# A helical minibinder on the strands of CopC

The target is the copper resistance protein CopC from Pseudomonas, possibly a single domain of it. The site is a face of beta strands with loops at its edges, and a 64-residue minibinder lays two helices across it.

Target sequence: MAIVGLMIGLMIGRLTTPEPLELQQVEPAADGLVVWFNDEPKLHGEHIDGTVALLFDAQGKAANGQLKVNGKDVNWRIRKTDAGLLLNLVAARPLRGEWSGAEVDGRWRLEIHLQEQ

Starting binder: SNEDESRLRFIIAILTTVIQLIREYRRARRRGASEEELEEIEQEIRILLRIAIKLLIRFIRSLA

Folding the sequences together gives this model.
């Protein structure tokens, strides 16, 4: 009885272990990015020196790409850090960003909208 | 405050990333990476370090 109870308890503990919070997908949008997570991450964002920088309390792979704002290139890069995922958005002219998220079909969808300052 | 802690955590994350990039640069150089690869890493270091310094100055000023 005790051995079987312990085995069942260990199995239940493993089955109830939460999945890590992960970046799932990055999509370009007309004026920014759409970023998908399996759940809502904690987020810190800054506007500094004409750049937009966001730190997500999440795991994920590094990635990079380009998008257009007013026909001009914006470079974005996600890098893995000990504190989470760091997203930087940089262009030749200063940027300002606004971001908002919502739950969509059991995932977290974050919209990032960019504009030139 | 929570805002101050969040800002410091962010600055530290950027600085930690700079340290990782410096290590990456050294490893790439030892394995004979191209000048273009080395320049790309160096440019990223410069960008992030500049951001971190400006955020830190702004943070220190906000304590006044």

On the target, the nonpolar I48, A53, L55 and L86 lie among acidic E46, D49 and D82 and basic R77 and R79. Each mutant is built on the running best and compared with it. All structures are computed, and every outcome comes from comparing predicted interfaces rather than from measurement.

## The polar contacts at D82 and R77

The first mutant combines T16Q and E40D. The binder's T16, on helix 1, rests against target D82, while E40, on helix 2, forms a salt bridge with target R77. With both swaps in place, binding is expected to increase over the starting design, and this becomes the running best.

Q16 stays against D82, the shorter D40 has no steady partner, and binder R9 and A13 settle against target A83 and T81. The longer amide may suit the acidic loop, but neither swap is tested alone.

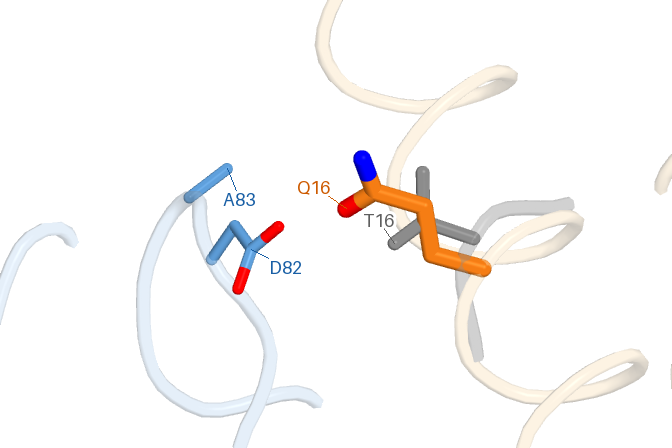
T16Q beside target D82 and A83, with the old side chain gray, the new one orange and target residues blue. In every panel, a dashed line is a polar contact in that particular model; the description keeps to bonds found in a majority of the models.

## Around target I48 and A83

I51F changes a helix 2 residue that touches target I48 and T51. The swap is predicted to reinforce the interaction, and it is carried forward. F51 keeps both partners and adds target E46 and A53, probably because the flat ring covers surface that isoleucine cannot reach. Elsewhere, binder L48 meets target N88, and binder T17 trades target R79 for L86.

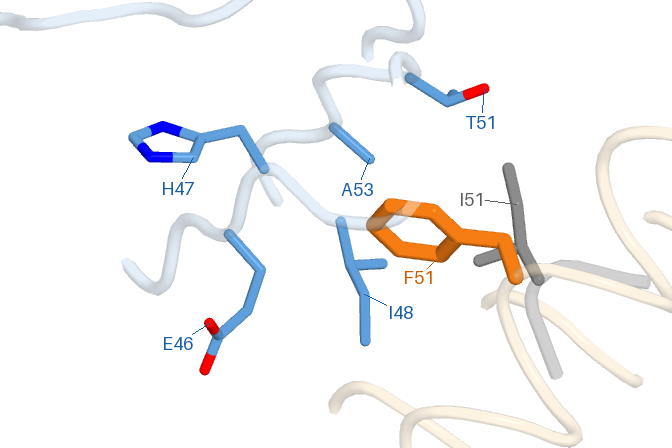
I51F among target E46, H47, I48, T51 and A53.

On helix 1, R9K replaces an arginine lying against target A83. The computed verdict is neutral, so R9 stays. The lysine only grazes target L55 and A83, which suggests that close packing here contributes little.

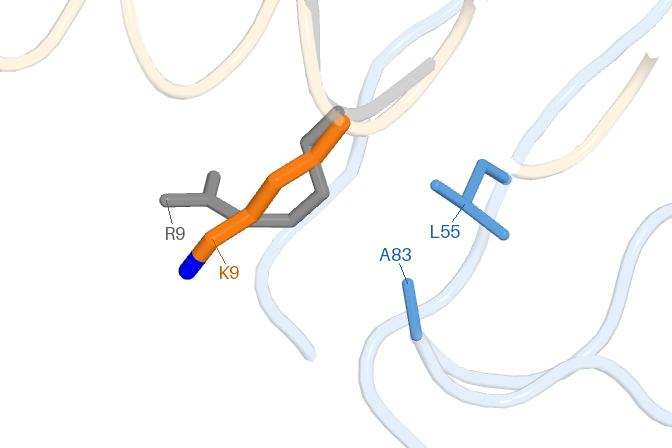
R9K near target L55 and A83.

F51Y adds a hydroxyl to the binder ring that covers target E46, I48, T51 and A53. This mutant is predicted to be a far weaker binder than the running best. Y51 hydrogen-bonds to T51 and still touches I48, but leaves E46 and A53, while binder I14, I47 and L48 lose target L86, V90 and N88. Accommodating the hydroxyl seems to cost more packing than one hydrogen bond repays.

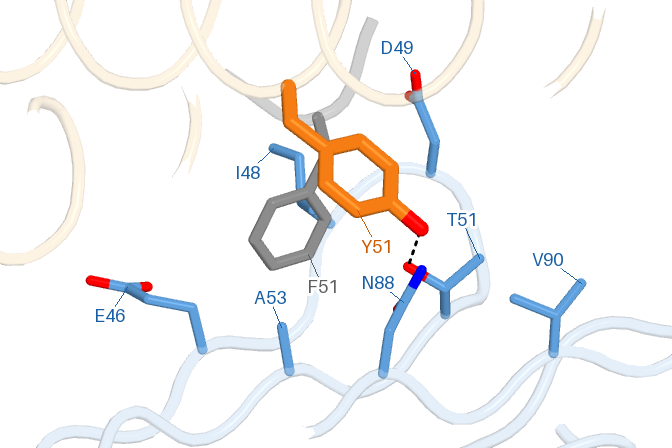
F51Y with target E46, I48, D49, T51, A53, N88 and V90.

F51W puts a larger ring in place of the same phenylalanine, the partner of target E46, I48, T51 and A53. The computed result is much weaker binding. W51 lies against target I48, D49, T51 and N88, and helix 1 loses contacts with target L86 and D82. The indole may be too bulky to sit where the phenyl ring does.

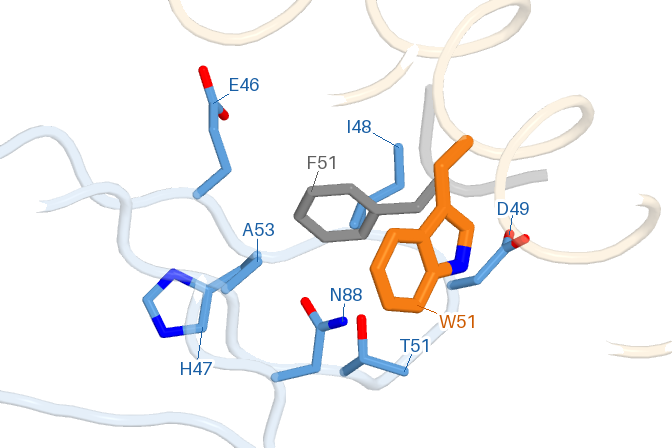
F51W with target E46, H47, I48, D49, T51, A53 and N88.

The next mutant pairs E44D with F51L. Binder E44 forms salt bridges with target R77 and R79, and F51 spans the patch around target A53. Once both are swapped, binding is expected to fall far below the running best.

D44 keeps both bridges, whereas L51 touches only target I48. That points toward the leucine, although the pair cannot prove it. Of the five residues seen at position 51, only phenylalanine reaches target E46 and A53.

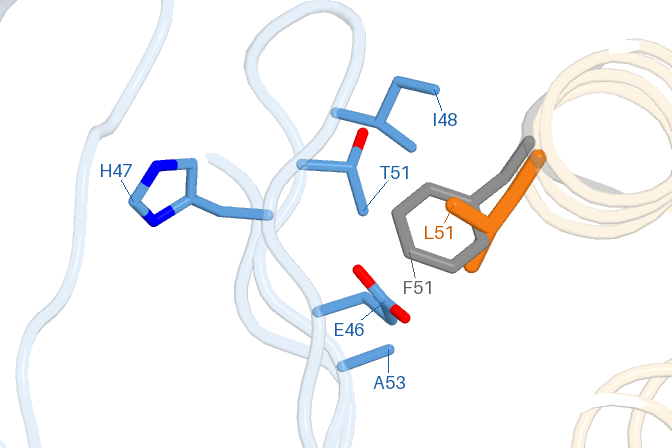
F51L among target E46, H47, I48, T51 and A53.

## Helix 1 across the strands

F10A comes together with L55W. The binder's F10 lies on target H44, E46, A53, L54 and L55, and the binder's own L55 touches target E46 and I48. These swaps are predicted to undermine the interaction severely. The binder can no longer be placed reliably, so there are no new contacts to read. Removing a broad ring, crowding helix 2, or both could be responsible.

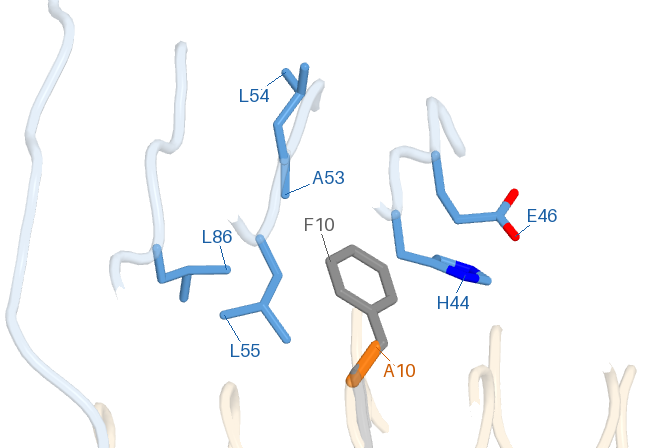
F10A laid onto the earlier design's pose, with target H44, E46, A53, L54, L55 and L86.

F10Y alone adds a hydroxyl to the ring that contacts target H44, E46 and A53 through L55. The predicted verdict is a loss. Y10 retains most of that packing and hydrogen-bonds to the backbone of E46 and A53, but it loses L54, and binder S6 loses its hydrogen bond to H44. The new bonds may not cover the cost of taking a hydroxyl out of water.

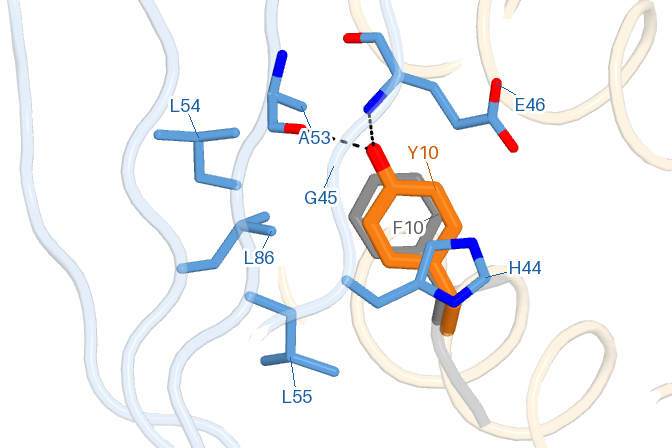
F10Y with target H44, G45, E46, A53, L54, L55 and L86.

R9K returns, now with E24K. Binder R9 touches target A83, and E24 pairs with target R79. In predicted binding, this mutant is about the same as the running best, which is kept. K9 again just brushes the target, K24 has no steady partner, and binder T17 regains R79. Since R9K alone is also neutral, the E24 salt bridge looks dispensable.

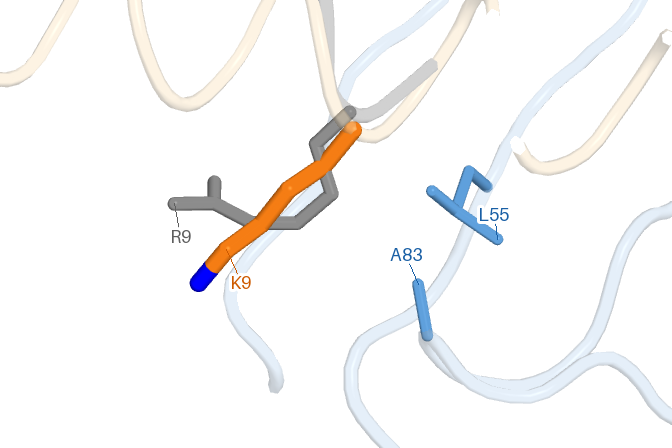
R9K in the double mutant, near target L55 and A83.

F10N puts a small amide in place of the ring on target H44, E46 and A53 through L55. Binding is computed to be far weaker. The binder shifts, leaving N10 in only glancing contact with target A83, and binder S6 and R7 let go of H44. Asparagine is probably too small and polar to hold helix 1 in position.

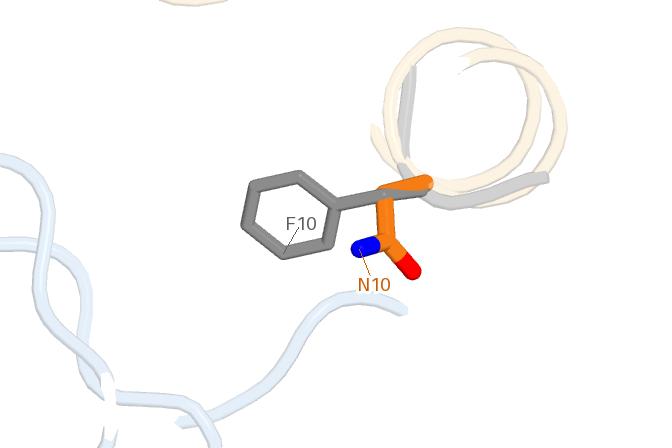
F10N with the old binder laid onto the new pose, and no target residue close enough to be drawn.

## Along helix 2

Q43S shortens a binder residue that has no steady contact with the target. With this swap, binding is expected to stay level, and the running best is unchanged. Serine finds no partner either, as fits a position outside the interface.

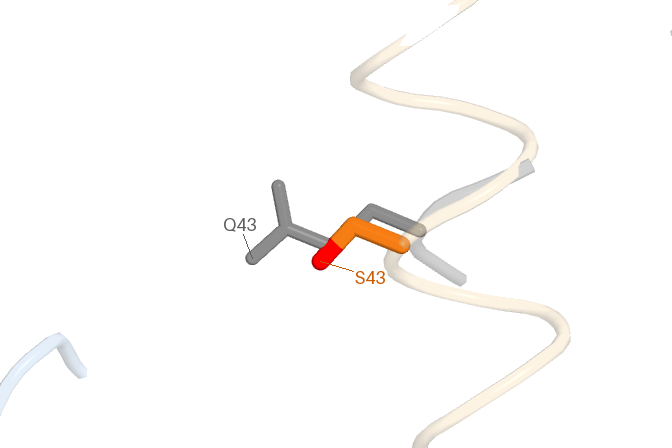
Q43S, with no target residue near enough to be drawn.

R58N replaces the binder arginine that forms a salt bridge with target E46. The modelled interaction is essentially undisturbed, and R58 stays. N58 gives up the bridge and only skims target I48. Water competes well for charged groups, which may be why this pair is worth so little.

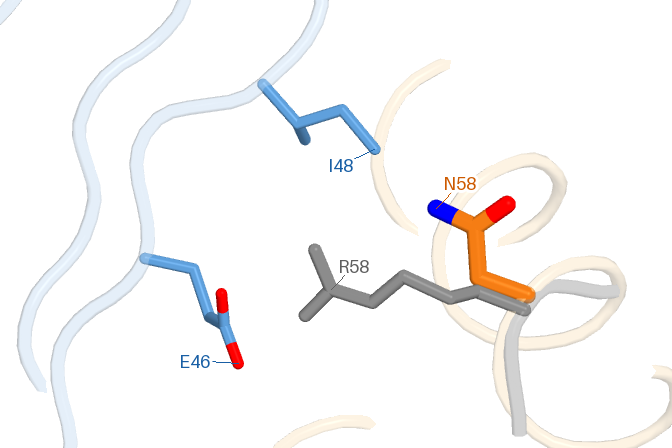
R58N near target E46 and I48.

E24A and I47R alter the binder's salt bridge to target R79 and its packing against target T51 and V90, respectively. The predicted verdict is neutral, and neither is adopted. A24 makes no steady contact, and R47 keeps only V90. Position 24 again seems tolerant, and arginine's aliphatic stem may partly stand in for isoleucine.

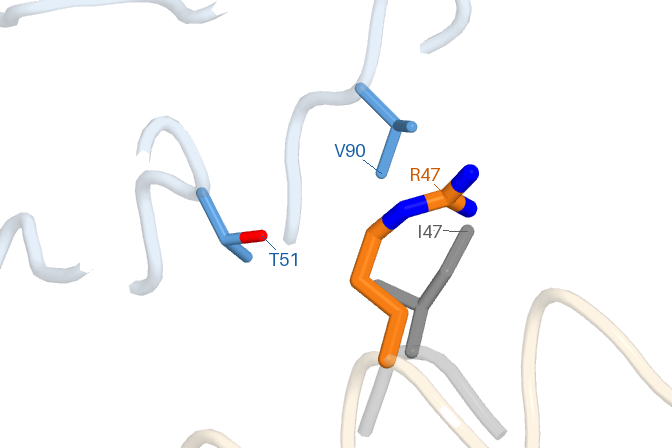
I47R beside target T51 and V90.

## From target H44 to L86 and the arginines

F10H puts an imidazole where the binder's phenyl ring meets target H44, E46 and A53 through L55. This mutant is predicted to bind far more weakly than the running best. No trustworthy placement emerges, so contacts cannot explain the result. Taken with tyrosine and asparagine, it suggests that this position needs a side chain both large and nonpolar, and that aromaticity alone is insufficient.

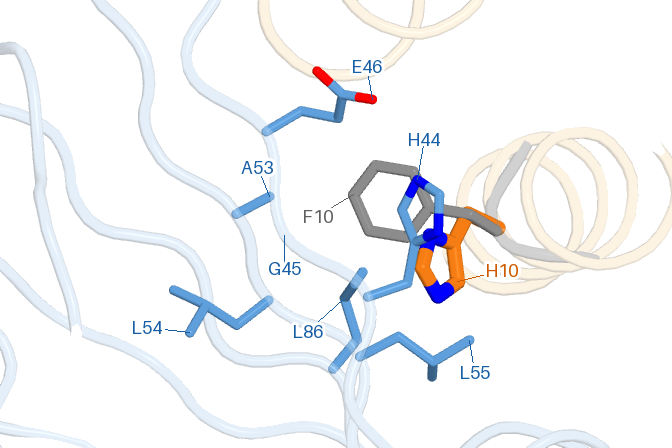
F10H laid onto the earlier design's pose, with target H44, G45, E46, A53, L54, L55 and L86.

T17V is combined with E44Q. Binder T17 touches target L86, and E44 bridges to target R77 and R79. Binding is computed to be tighter, and both swaps enter the running best.

V17 contacts R79 as well as L86, while Q44 lies against R77 and hydrogen-bonds to it. A methyl in place of threonine's hydroxyl plausibly suits the leucine and the arginine's stem, and a neutral amide may be cheaper to bury than a carboxylate. The credit cannot be divided between them.

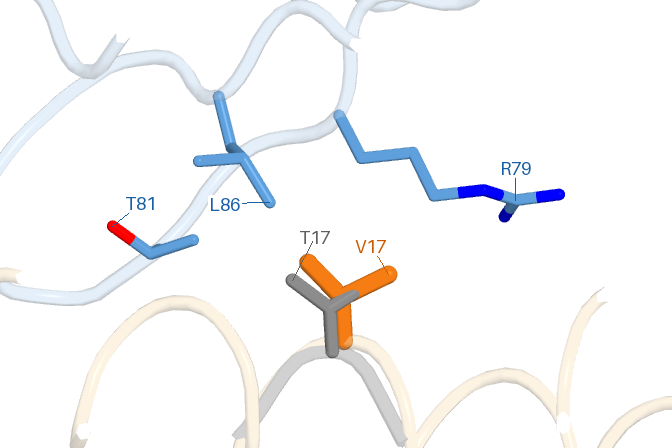
T17V with target R79, T81 and L86.

A13G and L48A trim both helices, where binder A13 touches target L55 and T81, and L48 touches target N88. Together they are predicted to weaken the interaction greatly. G13 hardly reaches target T81 and L86, A48 has no steady partner, and binder I47 loses target T51, although Q44 gains a hydrogen bond to target R79. Lost packing and glycine's tendency to loosen a helix are both plausible causes, and neither swap is isolated.

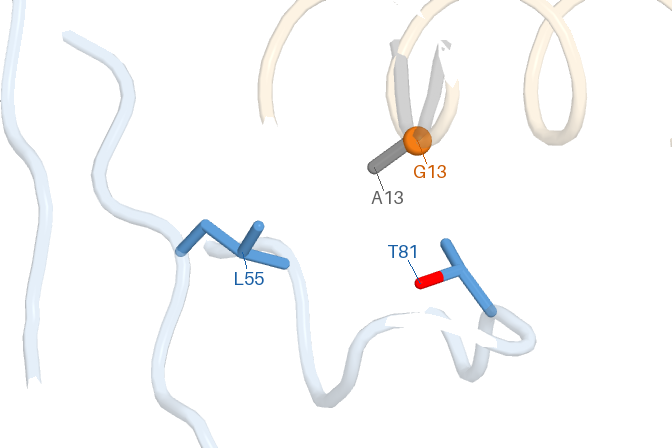
A13G beside target L55 and T81.

## The whole interface

The best design overall carries T16Q, T17V, E40D, E44Q and I51F. It is predicted to bind far better than the start, with a confidently modelled interface. In this complex, binder Q16 hydrogen-bonds to target D82, and D40 does form a salt bridge with target R77.

Final binder: SNEDESRLRFIIAILQVVIQLIREYRRARRRGASEEELEDIEQQIRILLRFAIKLLIRFIRSLA

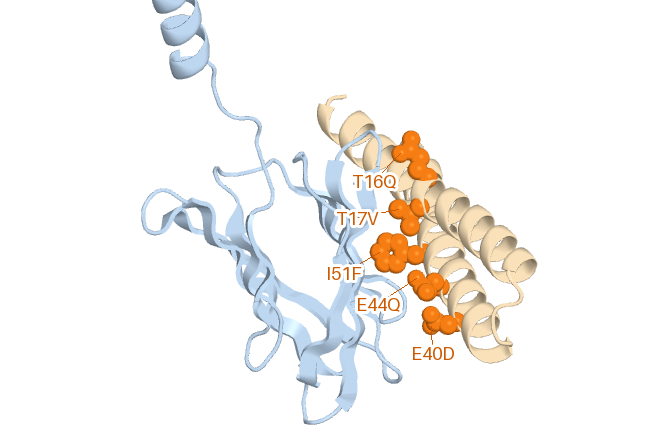
The final complex, with the target pale blue, the binder pale orange and side chains that differ from the start as orange spheres.

The predictions favor one phenylalanine on each helix, F10 over target H44, L55 and L86 and F51 over target I48 and T51, with both touching E46 and A53. Around them, they favor keeping binder A13 and L48, valine at 17 with glutamine at 44, and glutamine at 16 with aspartate at 40, though each of these preferences rests on paired swaps. Binder positions 9, 24, 43, 47 and 58 tolerate the replacements tried, even where a salt bridge is lost.

They disfavor added polarity at either phenylalanine, a bulkier ring at 51, and trimming 13 and 48 together. On this surface, well-fitted nonpolar packing appears to count for more than an extra hydrogen bond or a peripheral charge pair.